Reviewing a nanobody against a bacterial nucleotidyltransferase domain

The target is a bacterial protein containing a polymerase beta nucleotidyltransferase domain. The site spans strands, helices and loops, and mixes acidic side chains with hydrophobic ones.

Target sequence: MSPELLESIVKRIVDGYNPDKIILFGSYAYGTPTEDSDLDLFIVKDDNRKSMDRFCEVMKILRDVKGVSIEPLVFTNEELKKRVGLEDDFILEIMNRGKVMCERSPGALHPG

Starting nanobody (VHH): EVQLVESGGGLVQAGGSLRLSCVASGITISNSYLAWYRQPPGNERDWVATIGRRSTHYADSVKGRFTVSRDNAKNTLYLQMNSLEPEDTATYYCWDLTNSIWGQGTLVTVSS

The predicted pose of the binder on its target:
Amino acid sequence: MSPELLESIVKRIVDGYNPDKIILFGSYAYGTPTEDSDLDLFIVKDDNRKSMDRFCEVMKILRDVKGVSIEPLVFTNEELKKRVGLEDDFILEIMNRGKVMCERSPGALHPG
Amino acid sequence: EVQLVESGGGLVQAGGSLRLSCVASGITISNSYLAWYRQPPGNERDWVATIGRRSTHYADSVKGRFTVSRDNAKNTLYLQMNSLEPEDTATYYCWDLTNSIWGQGTLVTVSS
């Protein structure tokens, strides 16, 4: 997958969903990706919908993207804090080994 | 009502193999993130493997020996465990990250 396609995907998510953080994980971040590999994206947003509805919203934003299979996983900050507090190794692997693609700066956030 | 029911556990000799099943009811698993966790006797629950729609992720301790898979027609998650070691002795739980639901567990005992 080209860096340009990856950047385009991240930009679409930022523009359409406005998350707090996007982390690339899995084979594209710390493995050996193949042409059958999924693009695994961990997304943090305080969206009070059920996890499946958050997933569906991101997939709607990305519906026209071709050439890659995208696997978003969307957590709220509360859900992330809970799993980190439980020392969930899957979540810790993402947080420790993932590549941060987007993170909102606290000083740059508009309050409205 | 959403339920996950694990089965396939039992007593096996070291070096042996088992396949665990987790049958879901009340939901369709085709778009769910699903995971296996295990709880060794007297210890905390540890992550084993996660499967998205196509992506798979494994704890380092099981890479190359365990394979997570899914049969959407049967609404069933599987864990194929090969080259079992006594340290794999645990109660194995499936978990649906999308609906935040745990199964009841199935006991695997690996004897030397």

All structures and binding effects here are computed, not measured in a laboratory. Numbering runs sequentially along each chain rather than following an antibody scheme, and residues belong to the binder unless marked as the target's. Each variant is made from the current lead and compared with it.

Status of N31G with W95F: predicted affinity improves greatly over the start, making this the current lead. In CDR1, G31 only grazes target M52, where asparagine packed, while in CDR3, F95 keeps tryptophan's contact with target R83. Hydrogen bonds appear from Y33 to target D40 and from T98 to target S51. The binder may be settling differently, but neither change can be credited alone.

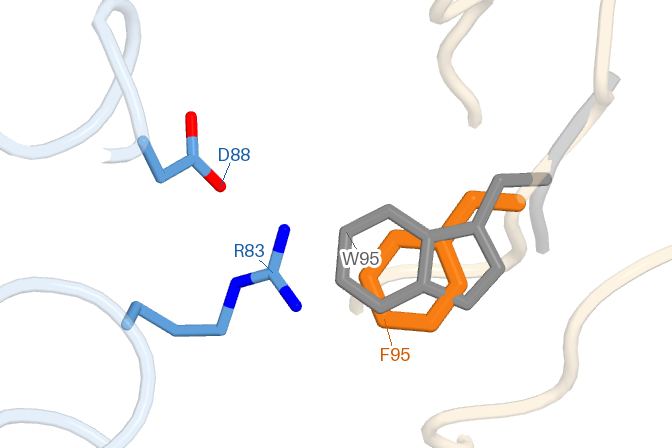
W95F near target R83 and D88, with the old side chain gray, the new one orange and target residues blue. These views use one predicted model apiece and draw its polar contacts as dashes; a bond that most other predictions lack is treated as absent in the text.

Here S32G and T50V are examined. Predicted binding is diminished, and the pair is dropped. Position 32 in CDR1 loses a faint contact with target M52. In CDR2, V50 rests against target F90 as threonine did, so the contacts say little about the loss.

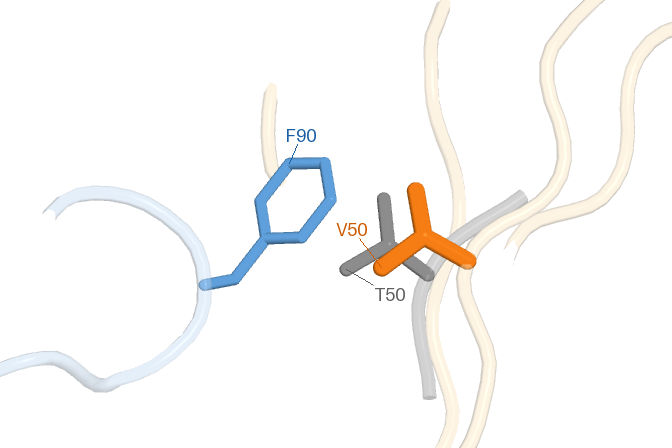
T50V beside target F90.

Modeling suggests that with S30T and G31A the binder retains about the same affinity, so the lead stands. Neither residue at 30 holds a steady contact, and the added methyl at 31 reaches target F55 without evident benefit.

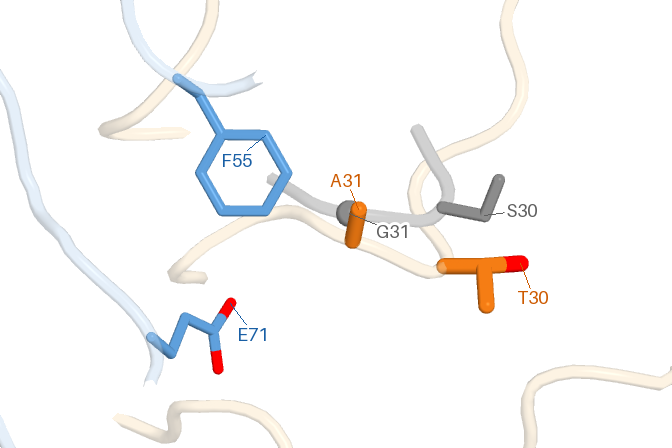
G31A and S30T with target F55 and E71.

With S30Y and T50I, predicted affinity falls far below the current lead's. Y30 merely brushes target M52, and I50 still meets target F90. The added bulk may fit poorly, though either position could be responsible.

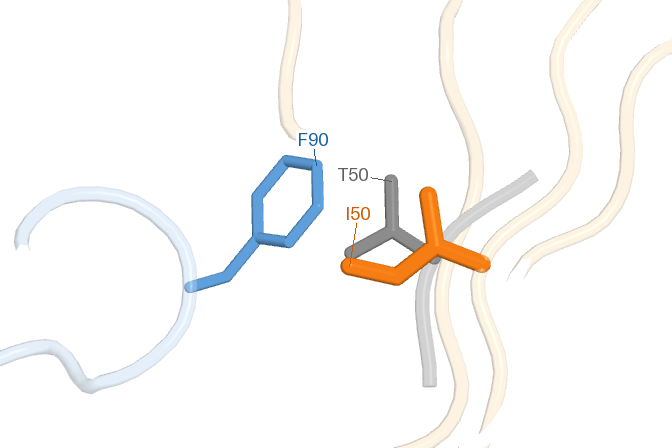
T50I beside target F90.

Here the change is H57Y, in CDR2. It weakens predicted binding and is set aside. Tyrosine keeps histidine's packing against target F25 and F90, reaches target G26 and hydrogen-bonds to target D40. However, R53 loses a salt bridge and R54 a backbone hydrogen bond, both with target E71, which may outweigh the gains.

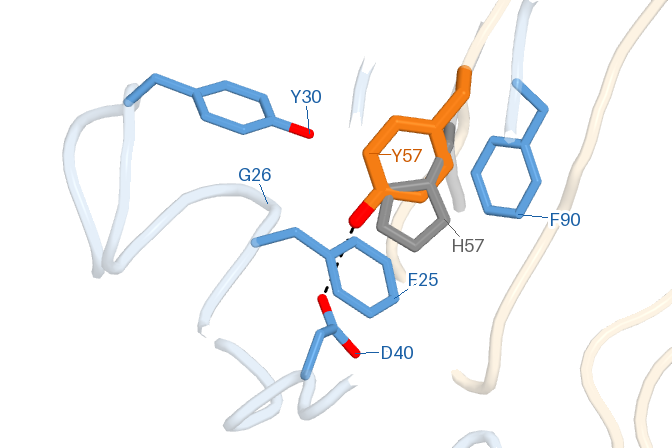
H57Y among target F25, G26, Y30, D40 and F90.

Modeling suggests that R54N with S55N costs the binder affinity. In CDR2, R54 forms a salt bridge with target D38 and hydrogen bonds with target D36 and E71, all of which asparagine gives up. N55 still bonds to target D40. Removing a positive charge beside so many carboxylates is a plausible cause, though it is not isolated.

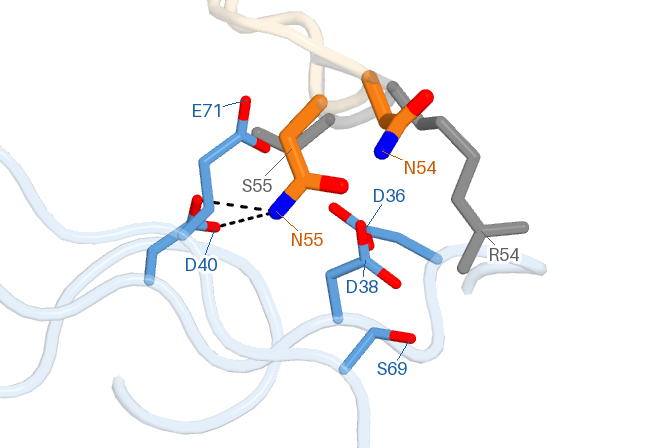
R54N and S55N with target D36, D38, D40, S69 and E71.

Status of L97F: predicted affinity improves, and the variant becomes the current lead. Leucine at this CDR3 position packs only against target F90, whereas phenylalanine spans target L73, F75 and F90 and adds a backbone hydrogen bond to target S51. The ring probably fills this hydrophobic patch more completely. Framework Y37 also gains a hydrogen bond to target R83.

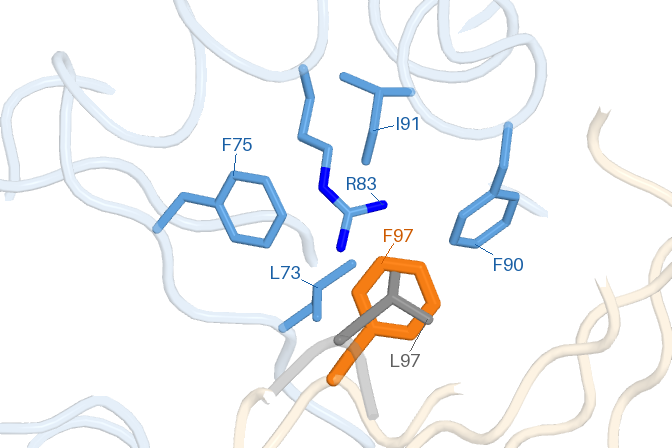
L97F among target L73, F75, R83, F90 and I91.

Here T98A is examined. Predicted binding is essentially unaffected, and the lead keeps threonine. In CDR3, T98 makes backbone hydrogen bonds with target S51 and M52 and lies against target M52 and F55. Alanine only skims this edge of the site, so those contacts appear dispensable.

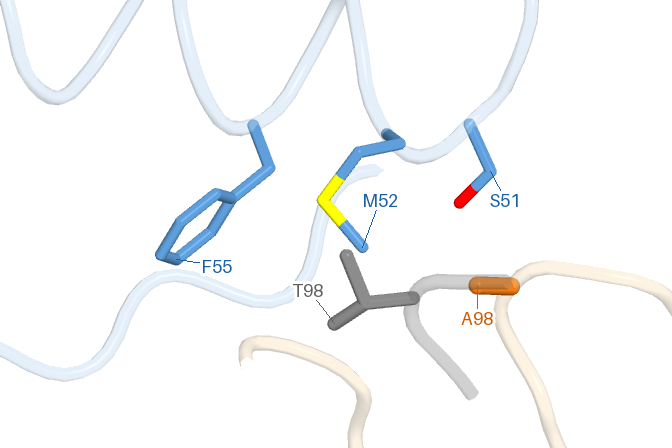
T98A with target S51, M52 and F55.

Modeling suggests that upon S55I the binder loses much of its affinity. Serine sits against target D38 and hydrogen-bonds to target D40. The variant cannot be placed reliably, so its contacts are unknown, but a branched hydrocarbon would probably sit badly between two carboxylates.

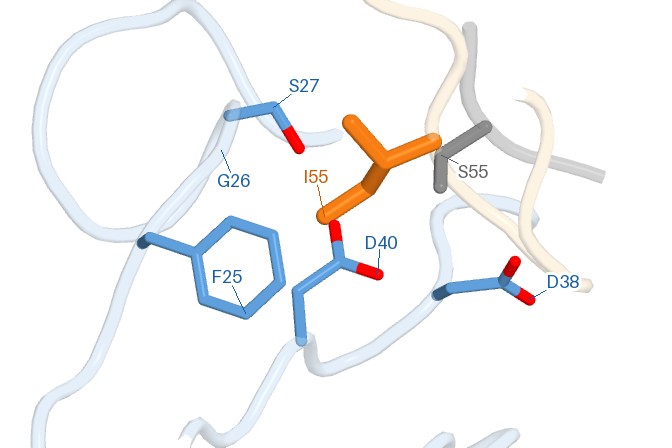
S55I, laid onto the earlier design's pose, with target F25, G26, S27, D38 and D40.

For Y33I with T50Y, predicted affinity is sharply diminished. In CDR1, Y33 hydrogen-bonds to target D40 and the backbone of target E71, and isoleucine can do neither. Y50 picks up target D40 and F25, but S55 and H57 respectively lose those partners, suggesting that the larger ring displaces its neighbors.

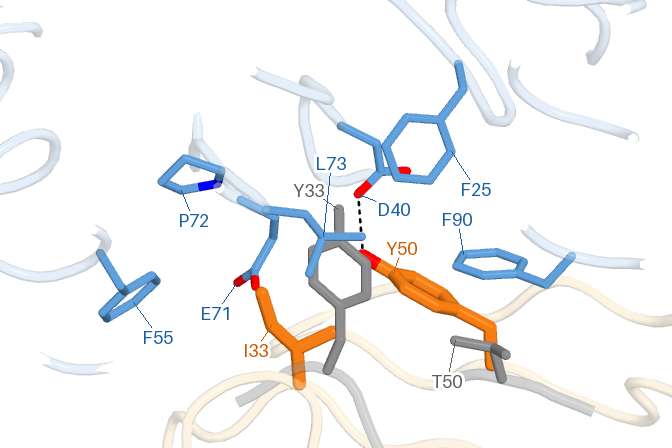
Y33I and T50Y with target residues including F25, D40, E71, L73 and F90.

Here G31K and N99I are examined. Predicted binding is much weaker. Lysine packs against target F55, which glycine hardly reaches, while position 99 in CDR3 loses a glancing contact with target M52. These small differences do not explain so large a loss.

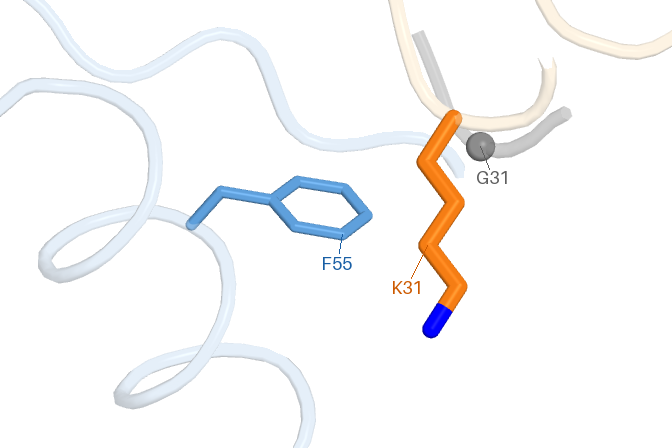
G31K beside target F55.

Modeling suggests that H57Q with F97V brings a large loss of affinity. No dependable structure of the complex emerges. The pair removes one ring from target F25 and F90 and another from target L73, F75 and F90. Lost packing is a likely cause, with each change's share unknown.

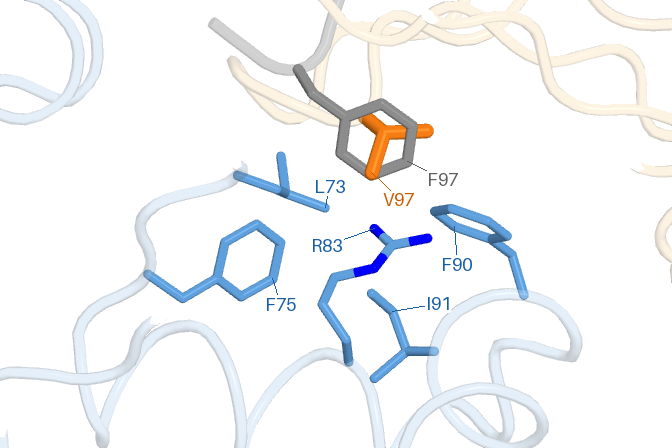
F97V among target L73, F75, R83, F90 and I91.

Status of T50A: predicted affinity drops steeply from the current lead. Threonine lies against target F90, and the alanine variant has no trustworthy placement. A lone methyl may be too small to support this part of the interface.

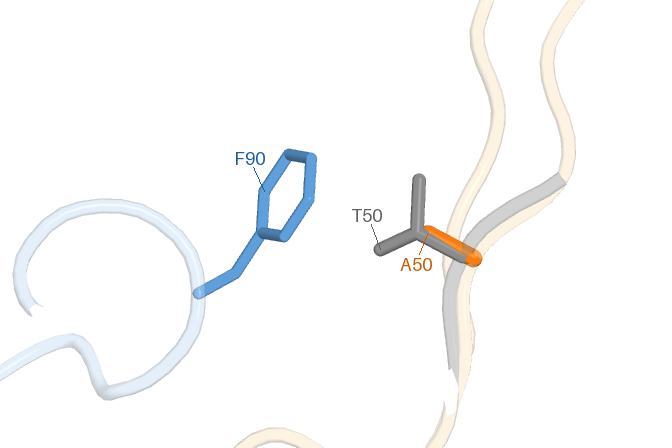
T50A, laid onto the earlier design's pose, beside target F90.

Here H57Y is examined on the lead that carries F97. Predicted binding is enhanced, and the change is carried forward. Tyrosine again adds contact with target G26 and a hydrogen bond to target D40, while R54 loses its salt bridge to target D38 and S55 its contacts there. Only L97F separates this variant from the earlier H57Y one, so the value of tyrosine depends on position 97, perhaps because both rings meet target F90.

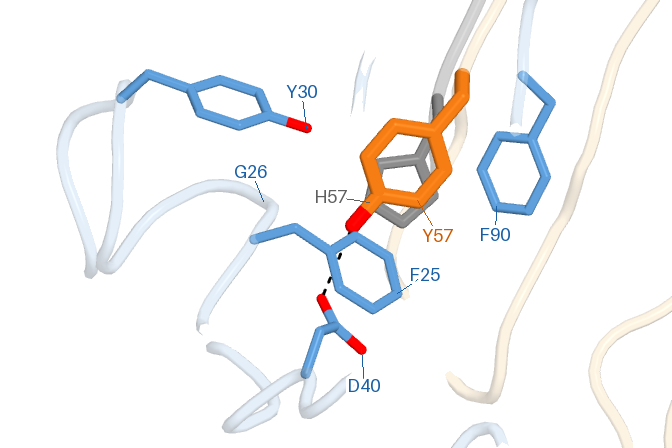
H57Y among target F25, G26, Y30, D40 and F90.

Modeling suggests that with G31D and Y33R the binder gains affinity, and this becomes the current lead. D31 only grazes target F55. R33 replaces tyrosine's hydrogen bond to target D40 with a salt bridge, keeps the bond to the backbone of target E71, and packs against target F25, L73 and F90. A long chain with a positive tip seems suited to this mixed surface, although the two changes are not separated here.

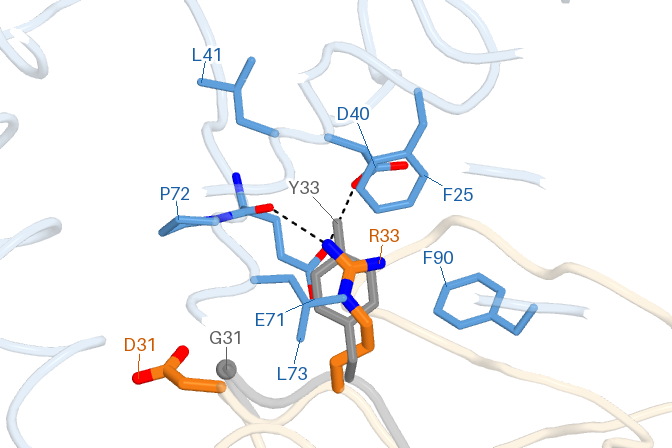
Y33R and G31D with target residues including F25, D40, E71, L73 and F90.

Status of F95W: predicted affinity is retained, and the lead keeps phenylalanine. Either ring lies against target R83. This hints that the first variant's gain owed more to N31G, though the surrounding sequence has since changed.

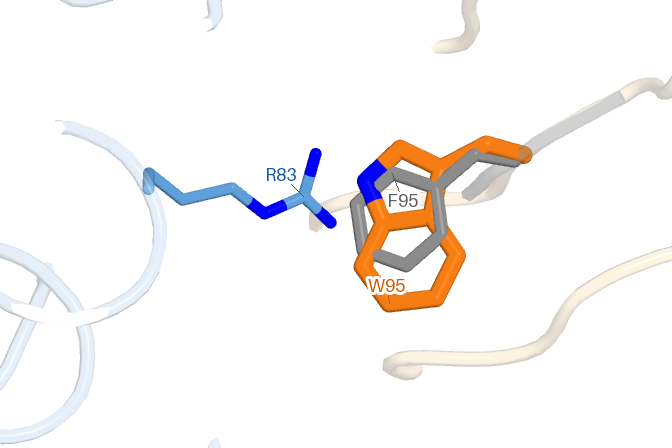
F95W beside target R83.

Here the reversal F97L is examined. Predicted binding is diminished. Leucine holds target L73 and F90 but loses target F75 and the backbone bond to target S51. S55 also loses its bond to target D40, and F95 its packing against target R83. This supports the reading that the patch suits a larger, aromatic side chain.

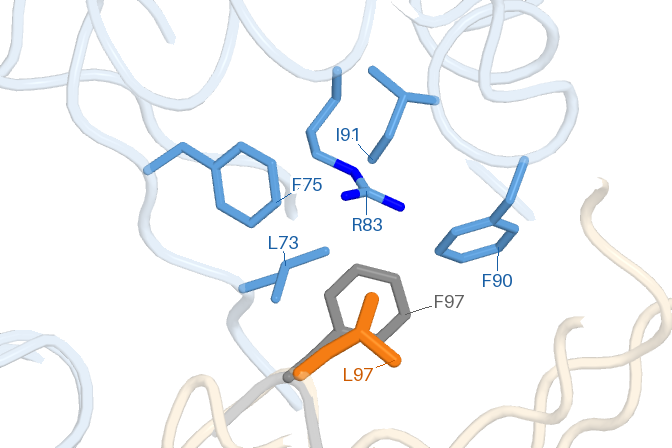
F97L among target L73, F75, R83, F90 and I91.

Modeling suggests that R33Y with F97L lowers affinity greatly. Leucine again misses target F75, and the salt bridge from position 33 to target D40 reverts to a hydrogen bond. The loss exceeds that from F97L alone, which suggests that arginine contributes in its own right.

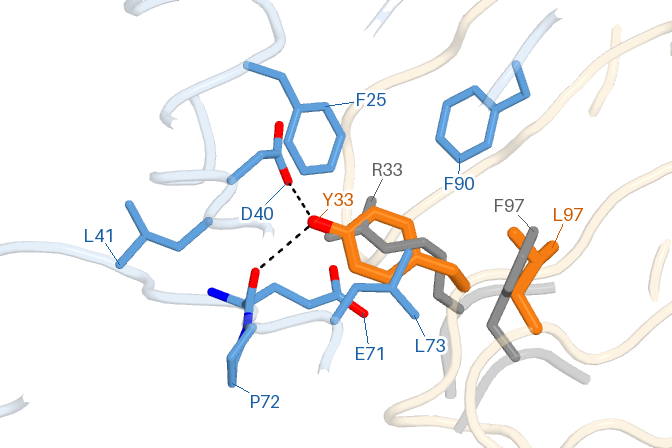
R33Y and F97L with target residues including F25, D40, E71, L73 and F90.

With S32M and Y57F, predicted affinity is about unchanged, and the lead stands. M32 gains packing against target M52. F57 keeps the ring contacts with target F25, G26 and F90 but cannot hydrogen-bond to target D40. The hydroxyl may therefore be optional, unless methionine is making up for it.

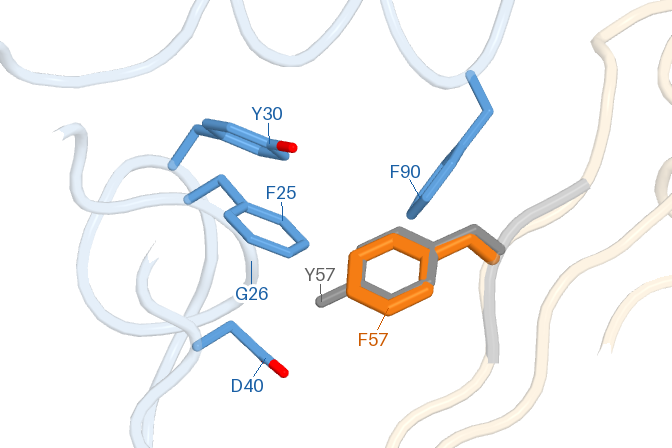
Y57F among target F25, G26, Y30, D40 and F90.

The best design overall carries N31D, Y33R, H57Y, W95F and L97F. Its interface is modeled with confidence, and it is predicted to bind far better than the start.

Final sequence: EVQLVESGGGLVQAGGSLRLSCVASGITISDSRLAWYRQPPGNERDWVATIGRRSTYYADSVKGRFTVSRDNAKNTLYLQMNSLEPEDTATYYCFDFTNSIWGQGTLVTVSS

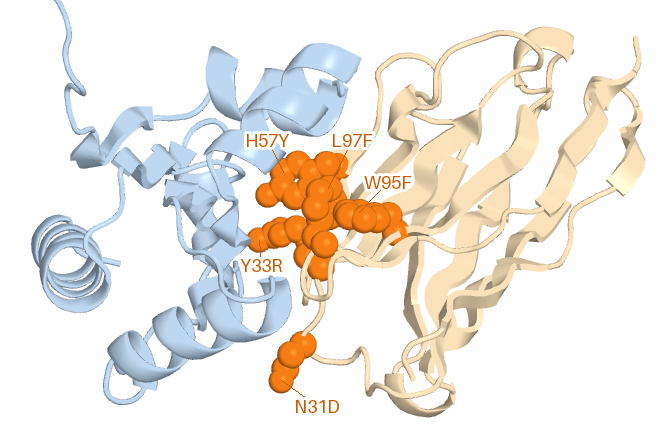
The final complex, with the target pale blue, the binder pale orange and side chains that differ from the start as orange spheres.

The predictions favor a binder that covers target F25, L73, F75 and F90 while offering polar partners to target D36, D38 and D40. That means arginine at 33, phenylalanine at 97 and, once F97 is present, tyrosine at 57, where phenylalanine may also serve. They favor keeping threonine at 50, a small polar serine at 55 and probably arginine at 54. Framework Y37 and W47 cover target D88 through F90, but are never varied.

There is more latitude at 95, which accepts either ring tried, and at 98, which tolerates alanine, while extra packing against target M52 or F55 brings no clear predicted gain. The changes to avoid are a bulky hydrophobe at 55, a smaller aliphatic residue at 97 and alanine at 50. Valine, isoleucine or tyrosine at 50, isoleucine at 33 and lysine at 31 also warrant caution, though each is seen only alongside another change.